Biochemist: How does a nanobody grip a surface where greasy leucines and a phenylalanine lie beside charged glutamates and a lysine? That is the problem posed by this nucleotidyltransferase domain-containing protein from Actinomycetota.

The target sequence is: MAPLTQLVLMSFGPPLVIAEEFEEIKGLEGLFIFGSWAARQSGQSGPSPRDIDVLVVGVVDRDTAYDAAIQSERRLGREVNVTIRTSQQWTNANDAFSMQVKESPQLKLL

The starting nanobody is: QVQLQESGGGLVQAGGSLRLSCAASGSSISDFLAGWYRQAPGKQREFVAISYEEQSVAAGSVKGRFTISRDNAKNTVYLQMNSLEPEDTAVYYCNVQDYNTDYWGQGTQVTVSA

Predicted starting complex, target first:
Amino acid sequence: MAPLTQLVLMSFGPPLVIAEEFEEIKGLEGLFIFGSWAARQSGQSGPSPRDIDVLVVGVVDRDTAYDAAIQSERRLGREVNVTIRTSQQWTNANDAFSMQVKESPQLKLL
Amino acid sequence: QVQLQESGGGLVQAGGSLRLSCAASGSSISDFLAGWYRQAPGKQREFVAISYEEQSVAAGSVKGRFTISRDNAKNTVYLQMNSLEPEDTAVYYCNVQDYNTDYWGQGTQVTVSA
């Protein structure tokens, strides 16, 4: 993979691919990119991430969300890791994960 | 800082069309992910469409009827809404964001009568 192609994938490719694969999932109430991928895209220094962290908010079927992640991985050539939270868990932000994500770089897709 | 102002809403009969505009000021939005969301009374705000570069994704309920587009020279995002139905009645909000920032408009009312 050429360096320019890799830079484009890191900067511009993942959001719409992930949105396309997840948007029809029943019960989906929110979809975010977060983690080290988002941090690098926001300009924070660090190693190039190998994977893309995706937060799924809603009451969704877990296997369906994992299948969307697999299709995203095939299109992007990178691992896509899914974390699922209900809207109540996410809105209340009463666990360490939700608090950390809300205070970090992220992109709201859906 | 980016400020967004929606316009183009109004009352339209079912089957009609409207084009919403979202004019941005302060800074260029050409490198942002742009989106339209809507909120009907008593409901949660829901995704309508997003666009980045030359690509877009629309909600299943509006695919084929609504098209998001942008004109970077005018620093403006559009939502073309065709074949409108009463269920499309809502306040429509423009959003632009990147991984650091997130900007929302004040909303424009769309009302579709039977």

Structural biologist: Every structure and outcome here is a computed prediction, with no experiment behind it. Numbering runs sequentially along each chain, without an antibody scheme. Edits are always to the nanobody, and each round starts from the current lead, which only an improvement replaces.

Biochemist: The first round makes L to F at position 33 in CDR1 and D to S at position 98 in CDR3. L33 rests on target L107, while D98 grazes target Q106 and L107. What happens?

Structural biologist: Predicted binding is much weaker, and no reliable pose emerges. The ring may crowd the target loop, though the edits cannot be separated.

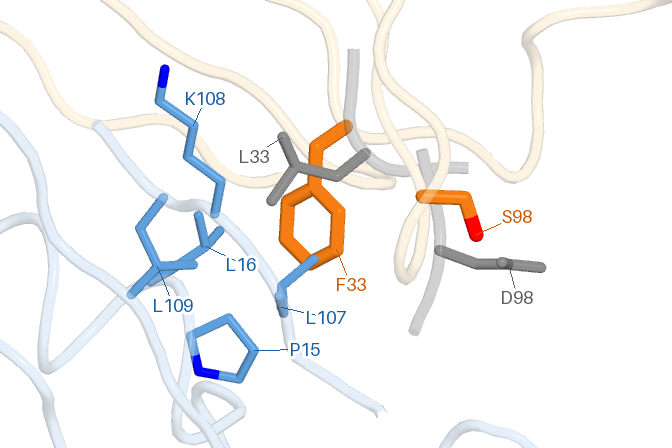
L to F at position 33 and D to S at position 98 near target L107 and L109, with old side chains gray, new ones orange and target residues blue. Dashes in these pictures mark polar contacts in a single prediction; a bond that most other predictions lack is treated as absent in the text.

Biochemist: What about I to V at position 50 in CDR2, with Y to F at position 99? I50 touches target L16; Y99 contacts target I33, A38, Q41, S42, Q106 and L107.

Structural biologist: The pair is predicted to be severely damaging. Only a methyl and a hydroxyl go, but without a credible complex I cannot say which matters.

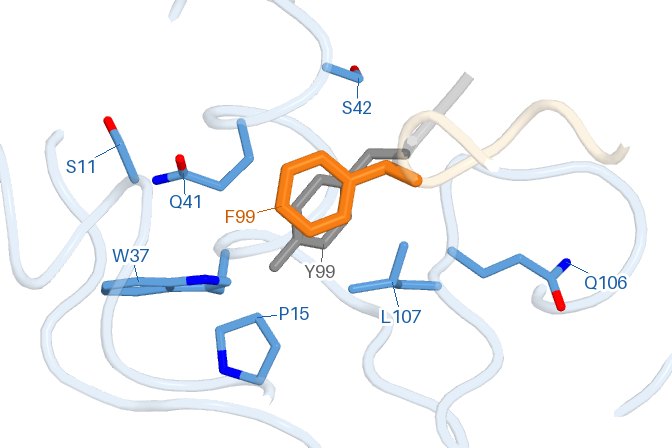
Y to F at position 99, overlaid on the earlier pose near target Q41, S42 and Q106.

Biochemist: Next come Q to R at position 97 and Y to V at position 99. Q97 touches target L107 and K108, hydrogen-bonding to the latter's backbone; Y99 also pairs backbones with target Q106.

Structural biologist: Predicted affinity increases, making this the current lead. R97 lies against target K108 despite their like charges, and V99 meets target Q41, S42, P105 and Q106. Binder L33 moves from target L107 to L109, and binder Y52 hydrogen-bonds to target Q41. Together, the edits may let the interface settle more favorably.

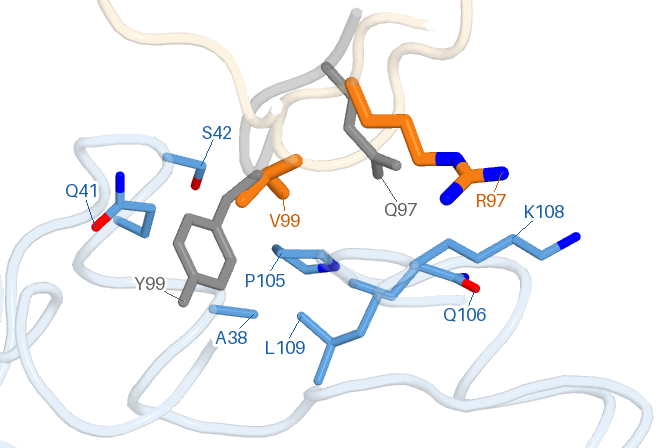
Q to R at position 97 and Y to V at position 99, with target Q41, Q106 and K108.

Biochemist: And D to N at position 98, with N to V at position 100? D98 skims the target; N100 touches target P105 and hydrogen-bonds to target Q106's backbone.

Structural biologist: Predicted affinity is about the same, so neither is kept. V100 meets target S42, and binder V99 trades target P105 for L107. New packing may offset the hydrogen bonds lost by binder N100 and Y52.

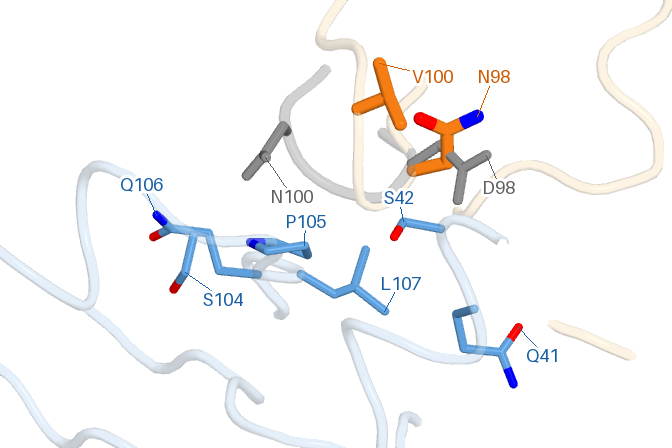
D to N at position 98 and N to V at position 100, with target S42, P105 and Q106.

Biochemist: Now take L to E at position 33 and E to D at position 53. L33 sits on target L109; E53, in CDR2, has no lasting partner.

Structural biologist: Predicted affinity decreases sharply, with no dependable pose. Placing a carboxylate against leucine is a plausible cost.

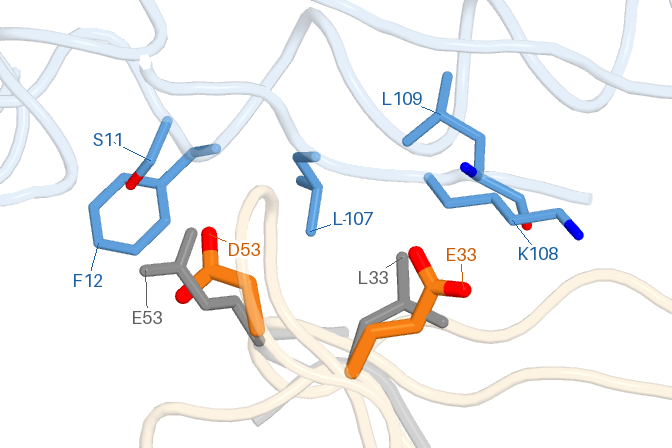
L to E at position 33 and E to D at position 53, overlaid on the earlier pose near target F12 and L109.

Biochemist: From the same contacts, what if L to E at position 33 comes with E to V at position 53?

Structural biologist: Again predicted binding is far weaker and the placement uncertain. Suspicion falls on the shared glutamate, although it never appears alone.

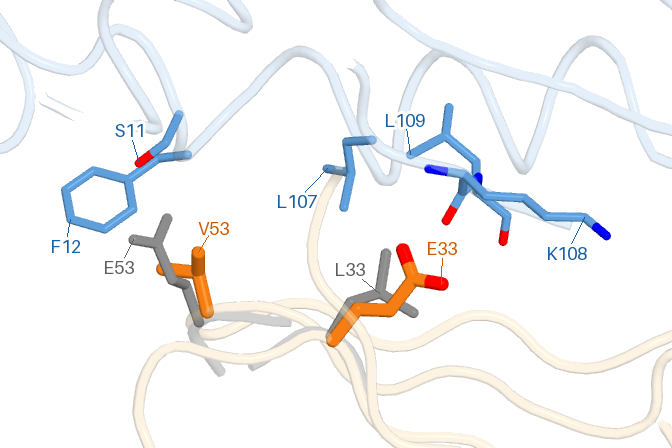
L to E at position 33 and E to V at position 53, overlaid on the earlier pose near target F12 and L109.

Biochemist: How about E to F at position 53 and E to G at position 54? Neither glutamate steadily touches the target.

Structural biologist: This is predicted to be advantageous, and both edits join the current lead. F53 meets target F12, while G54 stays free. Binder Y52 also reaches that phenylalanine, binder Q55 hydrogen-bonds to its backbone, and framework Y37 contacts target L110. An aromatic cluster probably helps, though shedding negative charge could contribute.

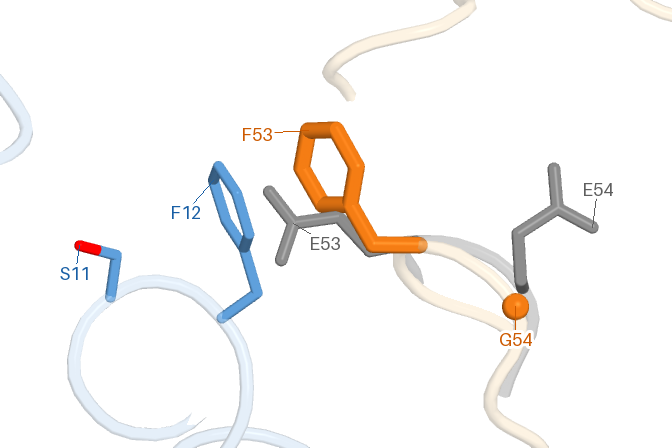
E to F at position 53 and E to G at position 54, with target S11 and F12.

Biochemist: Consider L to F at position 33 and I to Y at position 50, which contact target L109 and L16 respectively.

Structural biologist: Predicted affinity is much lower, and the nanobody finds no convincing position. The rings may be too bulky for spaces that suit aliphatic side chains.

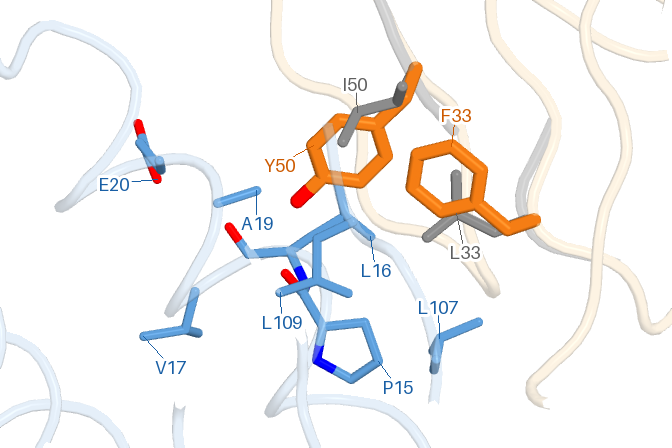
L to F at position 33 and I to Y at position 50, overlaid on the earlier pose near target L16 and L109.

Biochemist: What follows from V to E at position 57 and N to L at position 100? V57, in CDR2, touches target L16 and E20; N100 hydrogen-bonds to target Q106.

Structural biologist: Predicted binding is far weaker, with no trustworthy structure. The new glutamate might repel target E20 and E23, and leucine cannot make asparagine's side-chain hydrogen bond.

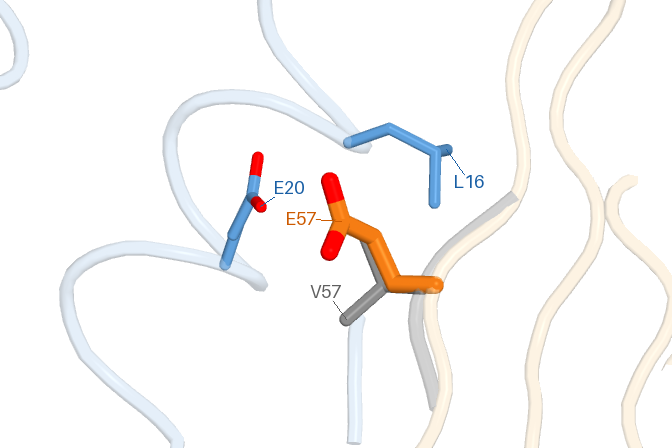
V to E at position 57, overlaid on the earlier pose near target L16 and E20.

Biochemist: Then there is Y to F at position 52 with F to Y at position 53. Both touch target F12, and Y52 also covers target P15 and L16.

Structural biologist: The swap is predicted to be tolerated, without a gain, so it is dropped. Both rings keep their packing partners, although binder R97 loses a hydrogen bond to target K108's backbone. The rings seem to matter more than the hydroxyl's placement.

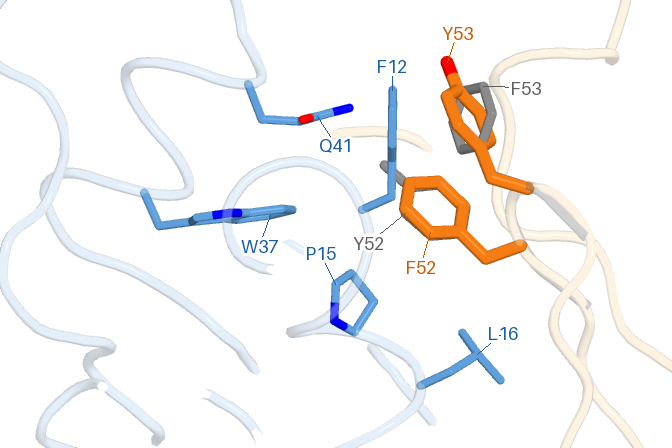
Y to F at position 52 and F to Y at position 53, with target F12, P15 and L16.

Biochemist: And V to R at position 57, with D to R at position 98? V57 lies on target L16 and E20; D98 brushes target Q106 and L107.

Structural biologist: Predicted affinity decreases greatly. R57 leaves target L16 and forms salt bridges with target E20 and E23, while R98 hardly engages. These attractive-looking contacts do not explain the loss.

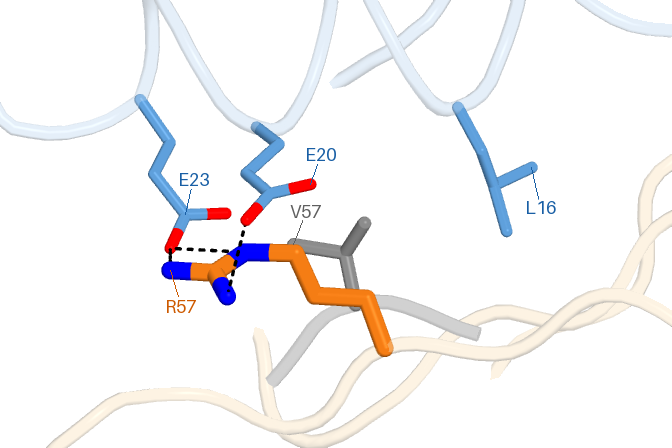
V to R at position 57, with target L16, E20 and E23.

Biochemist: This round has I to V at position 50 and V to Q at position 99. I50 meets target L16; V99 nestles among target A38, Q41, S42, P105 and Q106.

Structural biologist: They are predicted to be very damaging, leaving the pose unresolved. Both rounds with V50 fare badly, hinting that isoleucine's reach matters, but both also alter position 99.

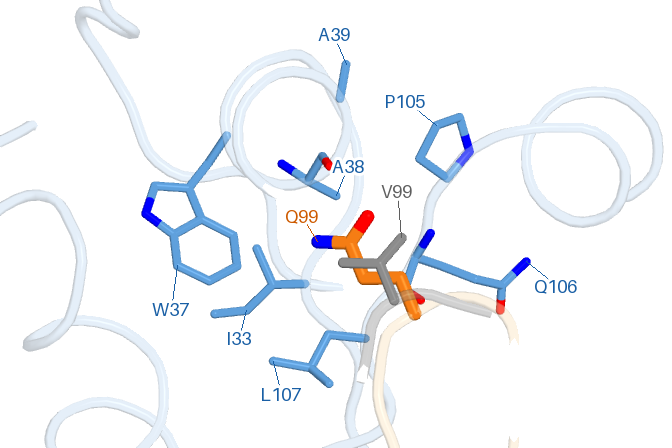
V to Q at position 99, overlaid on the earlier pose near target A38, P105 and Q106.

Biochemist: At those same sites, what of I to K at position 50 and V to I at position 99?

Structural biologist: Predicted binding is much weaker. The nanobody shifts: K50 forms a salt bridge with target E73, I99 grazes target T83 and R85, and binder F47 and Q55 lose their partners. Lysine is probably unwelcome against target L16.

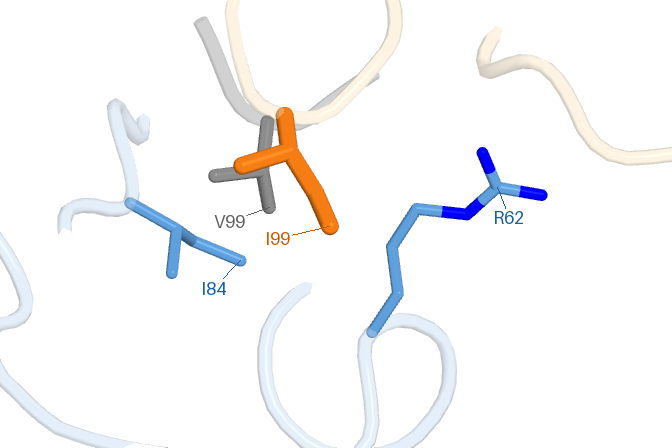
V to I at position 99, with the old binder overlaid on the new pose near target R62 and I84.

Biochemist: Next are V to H at position 57 and T to A at position 101. V57 contacts target L16 and E20; T101 has no stable contact.

Structural biologist: Predicted affinity is higher, and this becomes the current lead. H57 lies against target E20 and E23, hydrogen-bonding to the latter, while A101 stays unengaged. Binder R97 and V99 gain target L107, though binder N100 loses its bonds to target Q106. Histidine plausibly suits the acidic patch, but alanine may help by reshaping CDR3.

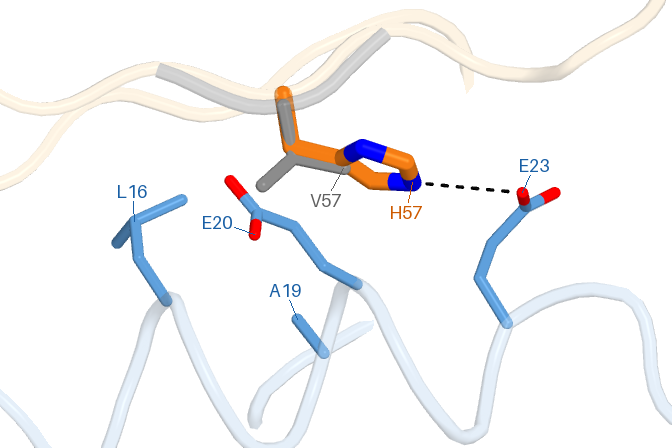
V to H at position 57, with target L16, E20 and E23.

Biochemist: What about F to G at position 53 and H to V at position 57? F53 touches target F12, and H57 target E20 and E23.

Structural biologist: Predicted affinity is far lower. V57 returns to target L16 and E20, and framework K63 pairs with target E23. G53 holds nothing, and binder Y52 and Q55 also release target F12, suggesting that the missing ring supports its neighbors.

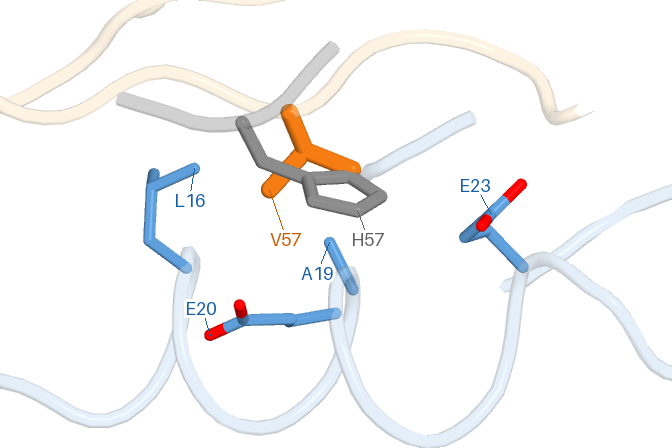
H to V at position 57, with target L16, E20 and E23.

Biochemist: Take S to W at position 51 and V to A at position 99. S51 skims target L16; V99 contacts target A38, Q41, S42, Q106 and L107.

Structural biologist: The combination is predicted to be highly damaging, with no well-defined complex. Tryptophan may crowd CDR2, or alanine may underfill valine's niche.

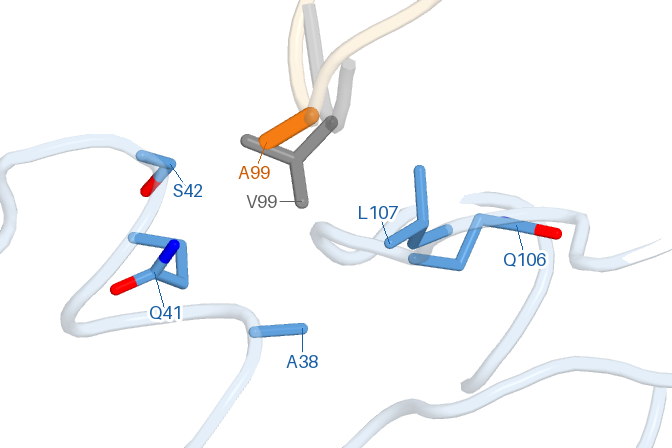
V to A at position 99, overlaid on the earlier pose near target A38, Q41 and L107.

Biochemist: And H to V at position 57 with R to E at position 97? H57 hydrogen-bonds to target E23; R97 lies along target L107 and K108, bonding to the latter's backbone.

Structural biologist: Predicted affinity decreases steeply, and no pose is persuasive. Glutamate near lysine looks appealing, but perhaps cannot replace the contacts both old residues make.

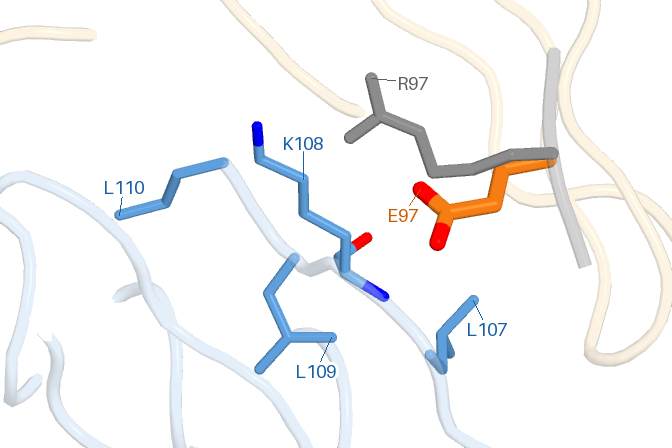
R to E at position 97, overlaid on the earlier pose near target L107 and K108.

Biochemist: How do H to Y at position 57 and V to N at position 99 fare? H57 faces target E20 and E23; V99 occupies the niche by target A38 and L107.

Structural biologist: Predicted binding is weaker. Y57 preserves histidine's contacts, while N99 hydrogen-bonds to target A38's backbone and touches target S42 and Q106. Both N99 and binder R97 lack packing against target L107, which may outweigh the new bond.

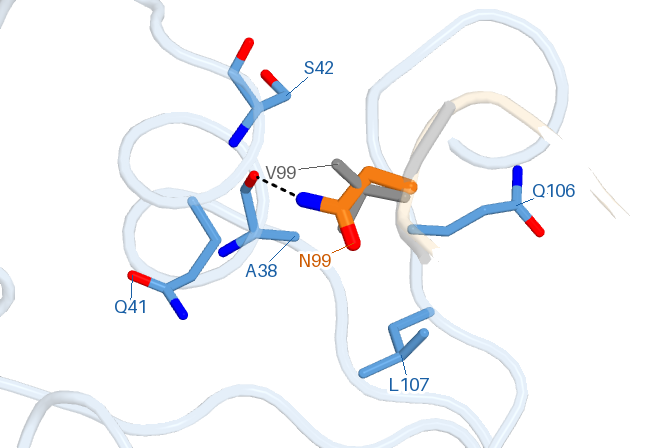
V to N at position 99, with target A38, S42 and Q106.

Biochemist: What happens with L to I at position 33 and R to L at position 97? L33 touches target L109, and R97 target L107 and K108.

Structural biologist: Predicted affinity is much lower, without a reliable arrangement. Leucine's side chain cannot hydrogen-bond to the target backbone, and isoleucine's branching may fit poorly.

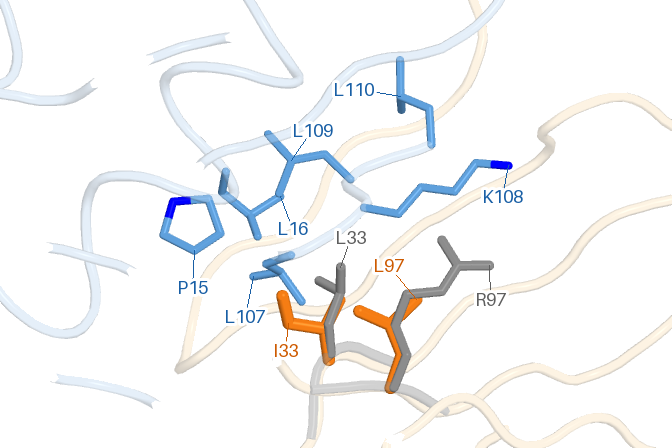
L to I at position 33 and R to L at position 97, overlaid on the earlier pose near target L107, K108 and L109.

Biochemist: Which design comes out best overall?

Structural biologist: The one carrying F53, G54, H57, R97, V99 and A101. Its predicted binding is far stronger than the starting design's, and its interface is confidently modelled.

Its sequence is: QVQLQESGGGLVQAGGSLRLSCAASGSSISDFLAGWYRQAPGKQREFVAISYFGQSHAAGSVKGRFTISRDNAKNTVYLQMNSLEPEDTAVYYCNVRDVNADYWGQGTQVTVSA

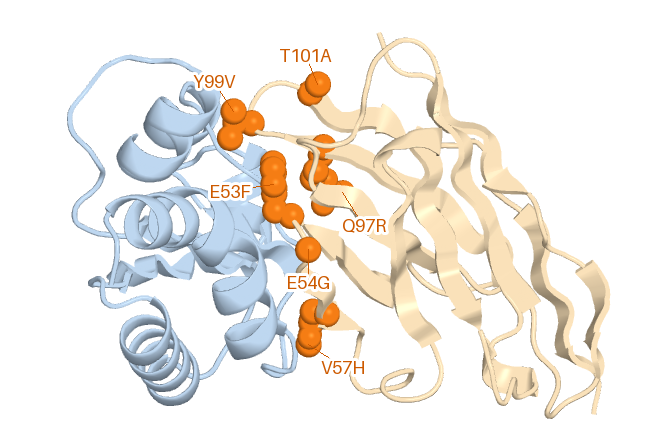
The whole final complex, with the target pale blue, the binder pale orange and side chains that differ from the start as orange spheres.

Biochemist: So what does this target want from a binder?

Structural biologist: The predictions favor aromatic rings at binder positions 52 and 53 around target F12, isoleucine at 50 against target L16, leucine at 33 against target L109, and framework Y37 and F47 over target L110. They also favor histidine at 57 beside target E20 and E23, arginine at 97 reaching target K108's backbone, and compact, nonpolar valine at 99 between target A38 and L107.

Because the edits come in pairs, these individual preferences are inferences. With that caution, the predictions argue against charges or rings at binder positions 33 and 50, glutamate or arginine at 57, and alanine or amides at 99. They also disfavor giving up snug hydrophobic packing merely to gain a salt bridge.